A proline set within a helix, offering a small nonpolar ring among many polar and charged neighbours, marked the site addressed by an antibody Fv on a DUF1330 domain-containing protein from Hyphomicrobiales. All structures and outcomes here were computed, and none was tested experimentally.

Target sequence: MPAYVVIEVEVTEPAAYEEYRSQVPATIQKHGGKPLARGFTERLEGDTPFDRMSVIEFPDAETARTWFGSDEVRILNAMRQKSARSSAKLIVPS

Starting antibody: VH: QVQLQQSGAELVKPGASVKLSCKASGYTFTSYYIYWVKQRPGQGLEWIGEIYTLFGYSNFNEKFKSKATLTVDKSSSTAYMQLSSLTSEDSAVYYCTRGPAFAYWGQGTLVTVSA VL: DIQMTQSPASLSVSVGETVTITCRASENIFDDVAWYQQKQGKSPQLLVYAGSNLADGVPSRFSGSGSGTQYSLKINSLQSEDFGSYYCQHLLQPPWTFGGGTKLEIK

Backbone model:
Amino acid sequence: MPAYVVIEVEVTEPAAYEEYRSQVPATIQKHGGKPLARGFTERLEGDTPFDRMSVIEFPDAETARTWFGSDEVRILNAMRQKSARSSAKLIVPS
Amino acid sequence: QVQLQQSGAELVKPGASVKLSCKASGYTFTSYYIYWVKQRPGQGLEWIGEIYTLFGYSNFNEKFKSKATLTVDKSSSTAYMQLSSLTSEDSAVYYCTRGPAFAYWGQGTLVTVSA
Amino acid sequence: DIQMTQSPASLSVSVGETVTITCRASENIFDDVAWYQQKQGKSPQLLVYAGSNLADGVPSRFSGSGSGTQYSLKINSLQSEDFGSYYCQHLLQPPWTFGGGTKLEIK
Repeated sequence: MPAYVVIEVEVTEPAAYEEYRSQVPATIQKHGGKPLARGFTERLEGDTPFDRMSVIEFPDAETARTWFGSDEVRILNAMRQKSARSSAKLIVPS
Repeated sequence: QVQLQQSGAELVKPGASVKLSCKASGYTFTSYYIYWVKQRPGQGLEWIGEIYTLFGYSNFNEKFKSKATLTVDKSSSTAYMQLSSLTSEDSAVYYCTRGPAFAYWGQGTLVTVSA
Repeated sequence: DIQMTQSPASLSVSVGETVTITCRASENIFDDVAWYQQKQGKSPQLLVYAGSNLADGVPSRFSGSGSGTQYSLKINSLQSEDFGSYYCQHLLQPPWTFGGGTKLEIK
């Protein structure tokens, strides 16, 4: 059952954020993940600060958790958090 | 100033191996991947592979997986690519590069494979 | 693997003209495209990243655009130093595939 990681950001340090963003796709593929959607968001409703979103598909929730918690990704996630306000959520299959 | 200084040109015989170097300066070496790119004379660019310098994890273009080996020496901030079982198809300029978006390039190393 | 089909392969133009080079990705790459200039005997140099962002020091006569699978590099009012080869590359996921290149020659 596929699982999905949703990452939302508001970039505060654009150059530093690009350093994170350019390095993370290799880690996604290494764990069998695939980007489904990414881009700037149009606000249809609500009042959140985030203006960019990524949706990443993984083969299952365990794989997504392993990816997110890996040594390499933990370092990259720290880069993201220093250069953007962000949230990361896992959609678990029902 | 980010700089990637590559080793000098190599003239090698078929069947041999060669080890190319890429010395980085001007940034924290262990915070970034080093990528390697091949360009045959008068032709386009091919991504060979990459190495995450902190942990030594490598990813390869499947085409080069049995041809190239990537290593690093963190103490000298130097990345290496070894090419094995050389043939005339391996004659090319080889670049090392660093992100984001392959923004920083070494000057290239010419490898010539001739009998 | 995502393929990048770049066109034209070569182009003969005069200084002052406007040039458009295109790349088609075999699938959606979500604007994750870079453009490079390579002059004879030199390393490639990044011009544009993430679709439309100019790299530091790149003249404003260069611009990137596109979405989905279709992307373009435009050079307005071409200068003599702009002749050389141009490459697109997607950066969505490995393998990091380049387009076949466009050689821009003086007419």

Heavy- and light-chain residues carry the prefixes H: and L:, and target residues carry none. Numbering runs sequentially along each chain, without an antibody scheme.

The proline, Pro25, initially lay against L:Trp96. The heavy chain met helical residues from Glu18 to Gln23 and from Asp71 to Ile75, while the light chain covered the strand from Pro35 to Arg38 and paired L:Asp32 with Arg21 and Arg38.

H:Thr30Lys, in CDR-H1, made the modelled interaction stronger. Neither threonine nor lysine kept a consistent contact with the target, so the contacts did not explain the gain, although a positive charge may have suited the acidic surface facing the heavy chain. This design became the parent sequence, the basis for further substitutions.

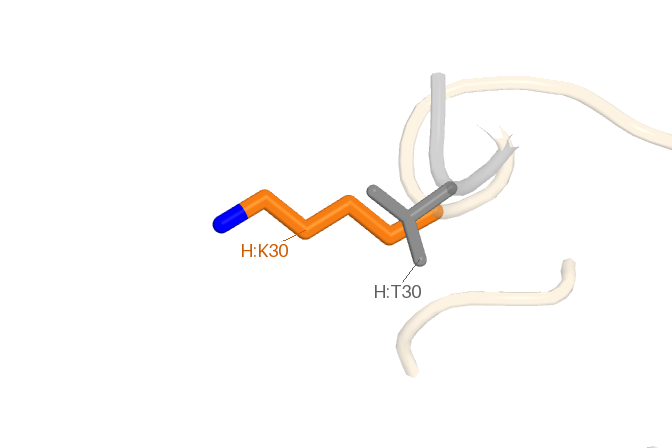
H:Thr30Lys is shown with the old side chain gray and the new one orange; target residues, blue in other close-ups, are too distant to appear. The close-ups each come from a single predicted structure, whose polar contacts are dashed; the text follows the consensus of the predictions, so the two can differ.

Combining H:Tyr57His in CDR-H2 with L:Pro94Gln and L:Pro95Tyr in CDR-L3 weakened the modelled interaction greatly. H:Tyr57 had hydrogen-bonded to Asp71 and rested on Glu72, while L:Pro94 had met Ala26 and Gln29, and L:Pro95 had grazed Gln29. The variant could not be placed reliably. Removing adjacent prolines may have loosened the loop, but no single substitution could be blamed.

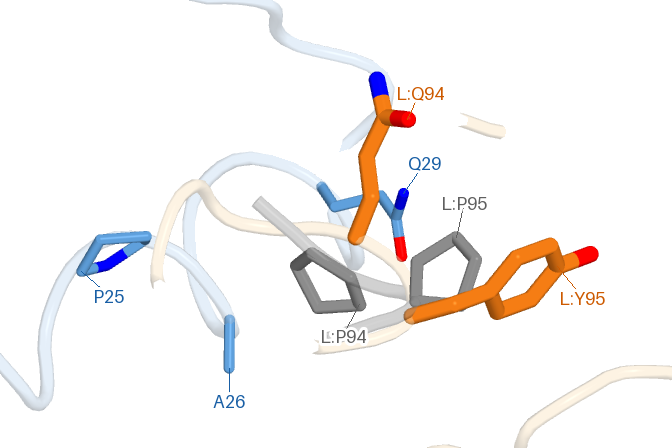
L:Pro94Gln and L:Pro95Tyr are overlaid on the parent pose beside Pro25, Ala26 and Gln29.

With H:Pro100His, L:Tyr49Arg and L:Leu92Arg, the modelled interaction became much weaker. In the parent sequence, H:Pro100 in CDR-H3 lay against Glu18 and Glu19, framework residue L:Tyr49 against Glu18, and L:Leu92 in CDR-L3 against Pro35. No dependable pose emerged, so whether arginine could pair with Glu18 remained unknown. The more polar side chains may have sacrificed useful packing.

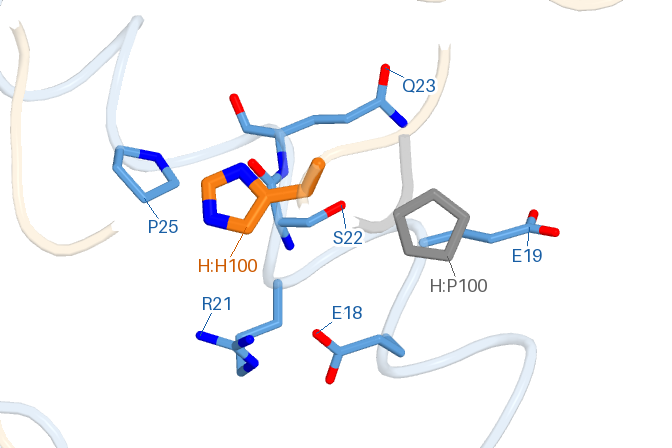
H:Pro100His is superimposed on the parent pose near Glu18, Glu19, Arg21 and Ser22.

H:Tyr52Leu, in CDR-H2, gave a weaker modelled interaction. Leucine still touched Glu72, as tyrosine had, but L:Phe30 lost Leu36 and L:Asp32 came close to the similarly charged Glu18. These distant changes suggested that the broad aromatic ring helped set the angle of the whole antibody.

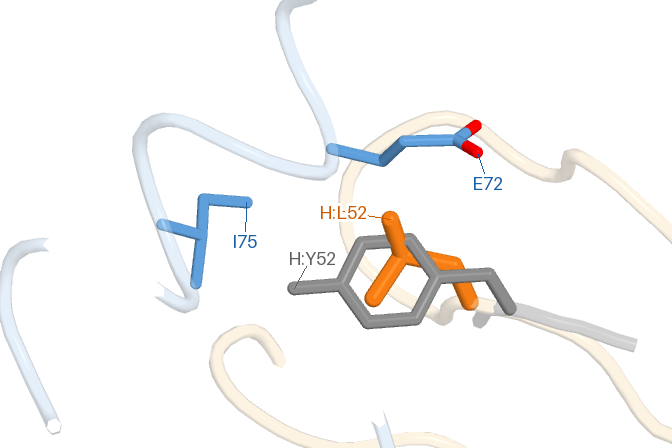
H:Tyr52Leu is shown with Glu72 and Ile75.

The CDR-L3 substitution L:Gln93Trp left the modelled interaction far weaker. Glutamine had only brushed Pro25, Gln29, Lys34 and Pro35, whereas tryptophan pressed against these and also Ile28 and Gly33. Meanwhile, packing was lost between L:Phe30 and Leu36 and between L:Asp32 and Arg38. The bulky indole probably made its contacts at the expense of CDR-L1's fit along the strand.

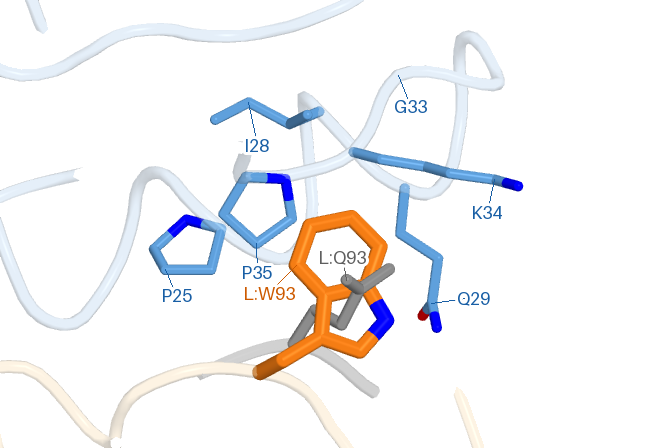
L:Gln93Trp appears among Pro25, Ile28, Gln29, Gly33, Lys34 and Pro35.

H:Tyr35Leu, at the end of CDR-H1, weakened the modelled interaction. Tyrosine had just reached Ser22 and Gln23, and leucine had no lasting target contact. So marginal a loss explained little, though the ring may also have supported the neighbouring loops.

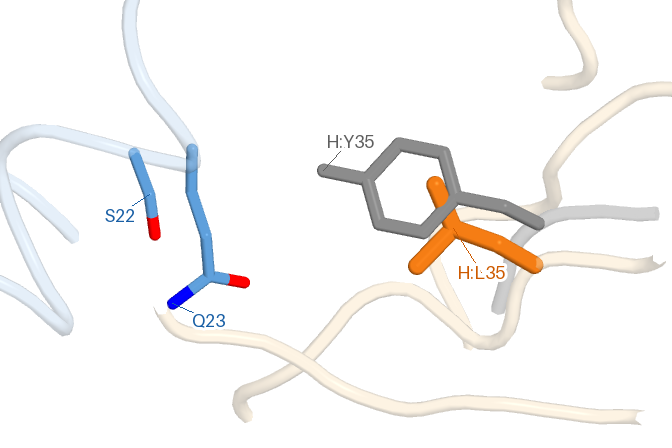
H:Tyr35Leu is drawn with Ser22 and Gln23.

After H:Pro100Phe, the modelled interaction was essentially unchanged. Phenylalanine kept proline's packing against Glu18 and Glu19, and a backbone hydrogen bond to Glu19 appeared, but H:Tyr32 lost its own bond to that glutamate. Gain and loss plausibly cancelled, and the parent sequence kept proline.

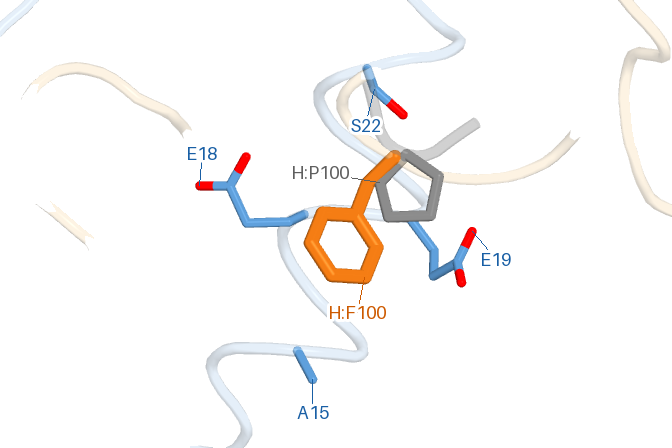
H:Pro100Phe is shown beside Ala15, Glu18, Glu19 and Ser22.

A design carrying H:Tyr33Trp, H:Tyr52Leu and L:Trp96Leu had a much weaker modelled interaction. Previously, H:Tyr33 in CDR-H1 had held Gln23 through packing and a backbone hydrogen bond, H:Tyr52 had met Glu72, and L:Trp96 in CDR-L3 had covered Pro25 and Ala26. With these aromatic surfaces reshaped, the antibody's placement became uncertain. H:Tyr52Leu had been unfavourable alone, but the other effects could not be separated.

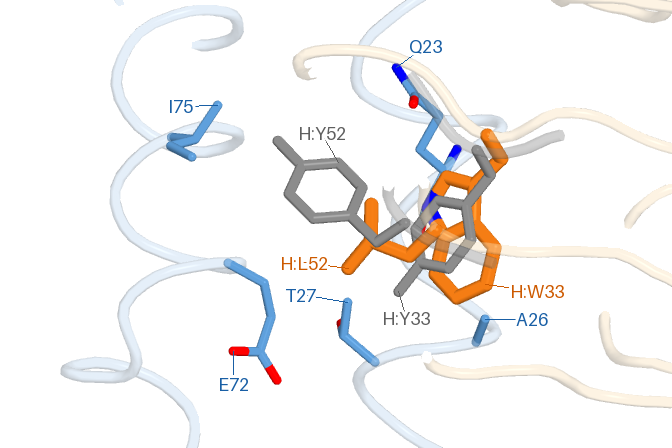
H:Tyr33Trp and H:Tyr52Leu appear with Gln23, Ala26, Thr27, Glu72 and Ile75.

Together, H:Phe55Tyr in CDR-H2 and L:Leu91Ile and L:Leu92Gln in CDR-L3 sharply weakened the modelled interaction. H:Phe55 had spanned Asp71, Glu72 and Ile75; tyrosine kept only Asp71, adding a hydrogen bond. L:Ile91 exchanged a faint contact with Pro25 for packing against Ser22 and a backbone bond to Arg21, while L:Gln92 left Pro35 to hydrogen-bond with Arg38.

Elsewhere, H:Ala101 gained Glu18 and L:Tyr49 gained Ala15, but CDR-L1 lost packing against Leu36 and Arg38. The interface apparently shifted, and the new hydrogen bonds, which must compete with water, seemingly failed to repay the lost packing.

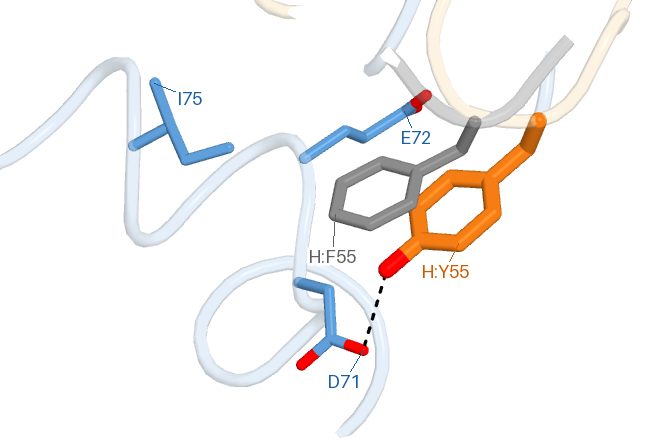
H:Phe55Tyr is drawn beside Asp71, Glu72 and Ile75.

H:Tyr33Phe made the modelled interaction weaker. Both the packing and the backbone hydrogen bond to Gln23 survived, leaving no lost contact to account for the result. The missing hydroxyl may have mattered because it could reach polar partners, as the starting antibody's bond from H:Tyr33 to Glu72 suggested.

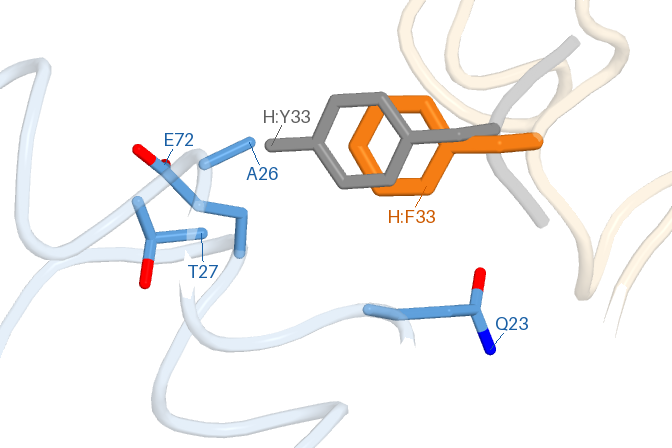
H:Tyr33Phe is shown with Gln23, Ala26, Thr27 and Glu72.

With L:Gln93Asp, the modelled interaction weakened drastically. Glutamine's glancing contacts with Pro25, Gln29, Lys34 and Pro35 gave way to a complex too uncertain to interpret. A short, charged side chain may have been costly to strip of water beside the target's prolines, despite the nearby lysine.

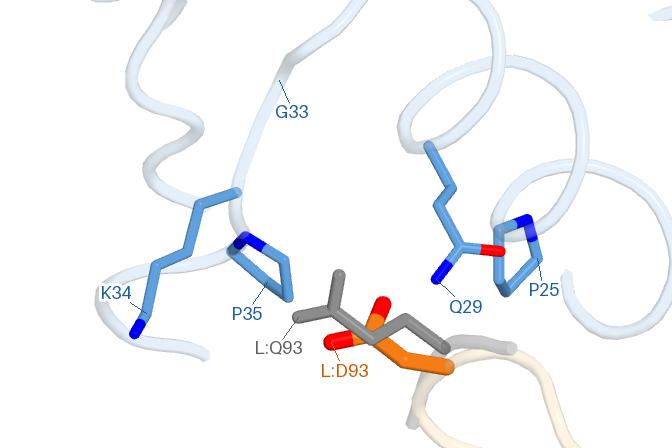
L:Gln93Asp appears near Pro25, Gln29, Gly33, Lys34 and Pro35.

H:Tyr33Leu produced a far weaker modelled interaction. Leucine still leaned on Gln23, but the backbone hydrogen bond disappeared, as did the packing of H:Tyr52 against Glu72 and of L:Asp32 against Arg38. Since phenylalanine had cost less, a flat ring probably seated this loop better than a branched aliphatic group.

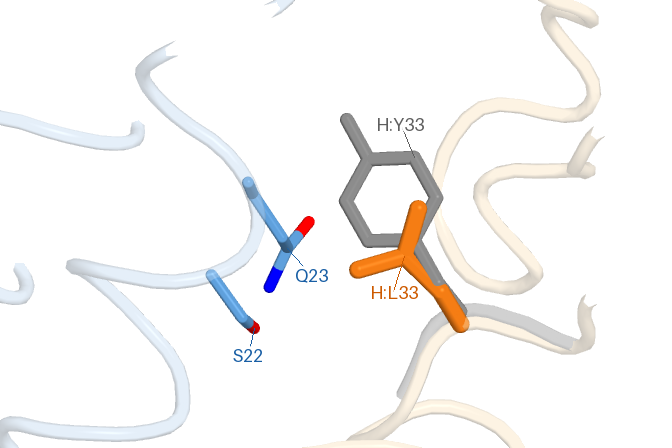
H:Tyr33Leu is shown near Ser22 and Gln23, with the parent antibody overlaid on the new pose.

L:Trp96Tyr strengthened the modelled interaction. The smaller ring retained Pro25 and gave up Ala26, while L:Pro94 gained Pro25, H:Tyr57 reached Lys30 and H:Asn59 hydrogen-bonded to Gln29. Trimming the aromatic group may have let both chains settle against the helix. The substitution joined H:Thr30Lys in the parent sequence.

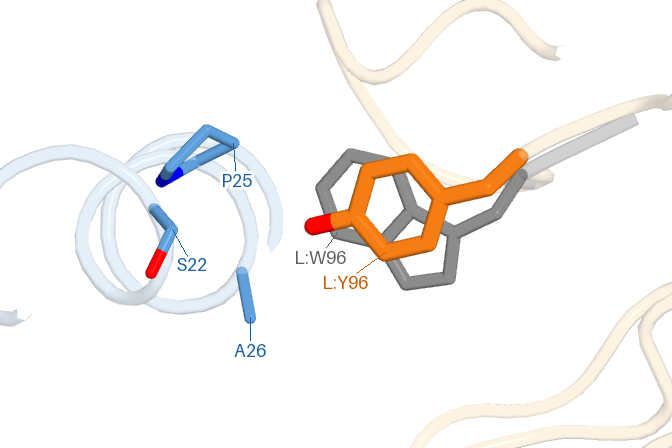
L:Trp96Tyr is drawn with Ser22, Pro25 and Ala26.

On this new parent sequence, H:Tyr33Gln weakened the modelled interaction. Glutamine stayed against Gln23 but lost tyrosine's backbone bond to it and the contact with Ala26. Although H:Ser31 picked up a backbone bond to Gln23, H:Tyr52 and H:Tyr57 left Glu72, and the salt bridge from H:Arg98 to Glu19 broke. Polarity without the ring appeared insufficient.

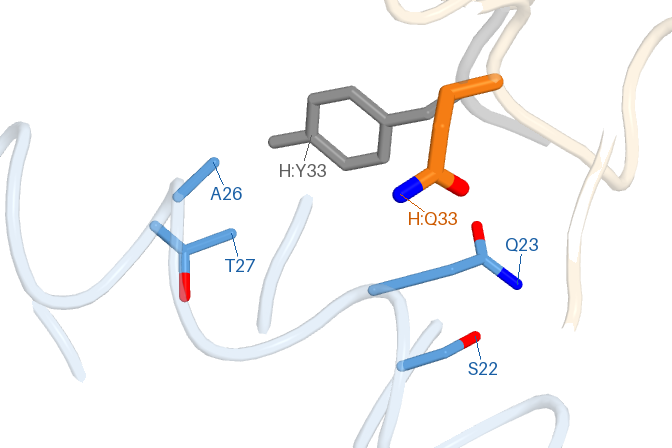
H:Tyr33Gln appears beside Ser22, Gln23, Ala26 and Thr27.

The H:Tyr35Phe design showed a weaker modelled interaction. Like leucine earlier, phenylalanine lost the tenuous contacts with Ser22 and Gln23. Keeping the ring was therefore not enough, which pointed to a role for the hydroxyl, although no hydrogen bond to the target accounted for it.

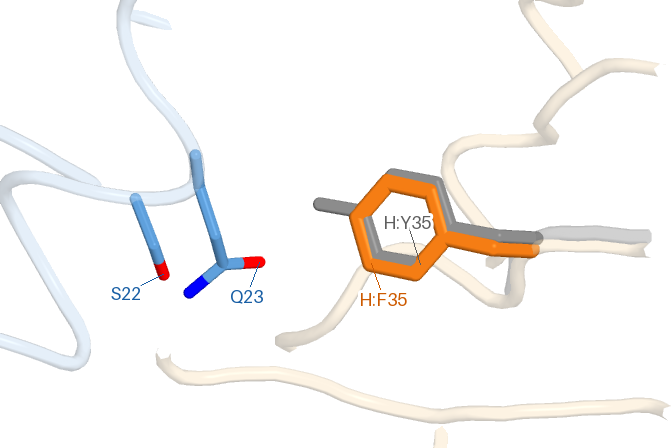
H:Tyr35Phe is shown with Ser22 and Gln23.

L:Pro94Gln alone made the modelled interaction much weaker. Glutamine preserved the packing and backbone hydrogen bond with Gln29 but lost Pro25 and Ala26. H:Asn59 also released Gln29, and H:Phe55 left Ile75. Proline probably supplied both a compact nonpolar surface for the helix and a restrained loop backbone, consistent with the earlier combination containing this substitution.

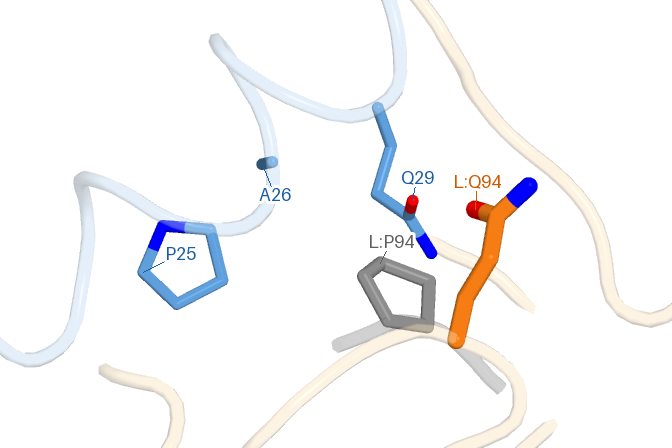
L:Pro94Gln is drawn beside Pro25, Ala26 and Gln29.

Combining H:Ser31Ile, H:Tyr57Ser and L:Gln93Met gave a stronger modelled interaction. In CDR-H1, isoleucine only skimmed Gln23, as serine had. H:Ser57 replaced tyrosine's packing against Lys30 and Glu72 with a hydrogen bond to Lys30, and L:Met93 lay against Pro35, as glutamine had in this parent sequence. H:Tyr33 gained hydrogen bonds to Lys30 and Glu72 and packing against Glu72, while H:Phe55 lost Ile75 and L:Tyr96 lost Pro25.

The small serine may have made room for H:Tyr33, and flexible, nonpolar methionine may have suited Pro35, but none of the substitutions was tested alone. All three were kept.

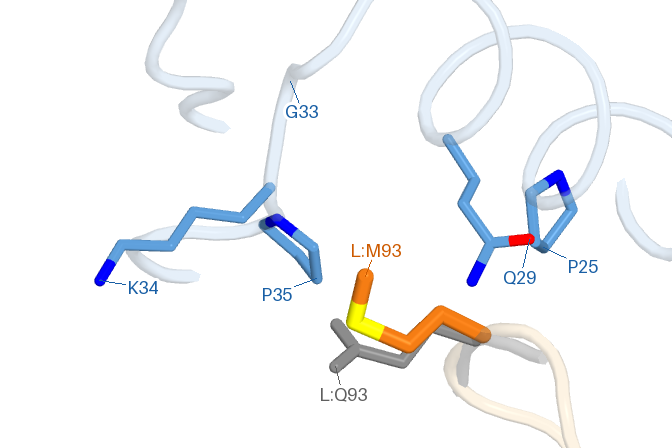
L:Gln93Met appears with Pro25, Gln29, Gly33, Lys34 and Pro35.

That design was the best overall. It carried H:Thr30Lys, H:Ser31Ile, H:Tyr57Ser, L:Gln93Met and L:Trp96Tyr, and its confidently modelled interaction was far stronger than that of the starting antibody.

Final antibody: VH: QVQLQQSGAELVKPGASVKLSCKASGYTFKIYYIYWVKQRPGQGLEWIGEIYTLFGSSNFNEKFKSKATLTVDKSSSTAYMQLSSLTSEDSAVYYCTRGPAFAYWGQGTLVTVSA VL: DIQMTQSPASLSVSVGETVTITCRASENIFDDVAWYQQKQGKSPQLLVYAGSNLADGVPSRFSGSGSGTQYSLKINSLQSEDFGSYYCQHLLMPPYTFGGGTKLEIK

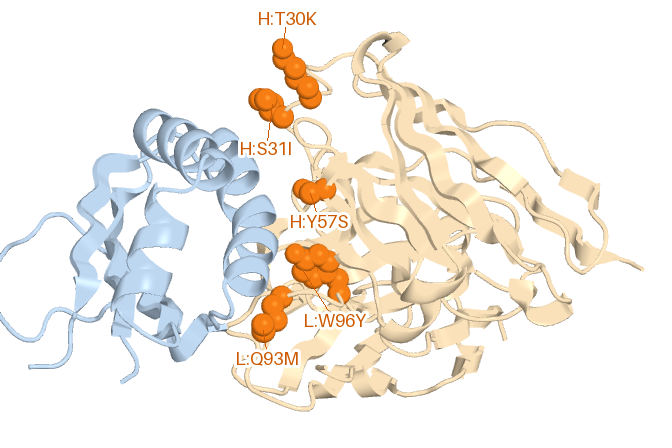
The whole final complex shows the target in pale blue and the antibody in pale orange, with substituted side chains as orange spheres.

Along the target's helices, the predictions favoured tyrosine at H:33, whose ring and hydroxyl served a patch formed by Gln23, Ala26, Lys30 and Glu72, and proline at L:94 against Pro25, Ala26 and Gln29. They also preferred tyrosine at H:35, H:52 and L:96, and lysine at H:30. H:Tyr32, H:Arg98 and H:Pro100 met the acidic Glu18 and Glu19 patch, with phenylalanine tolerated at H:100, while H:Phe55 covered Asp71 and Glu72. Toward the strand, the favoured design placed nonpolar L:Phe30, L:Leu92 and L:Met93 along Pro35 to Arg38, and acidic L:Asp32 against Arg21 and Arg38. Methionine at L:93, serine at H:57 and isoleucine at H:31 were supported only as a set.

The predictions argued against removing the hydroxyls at H:33 and H:35, exchanging L:Pro94 for glutamine, or putting great bulk or negative charge at L:93. They also disfavoured designs that gained local contacts while CDR-L1 lost part of its fit against the strand.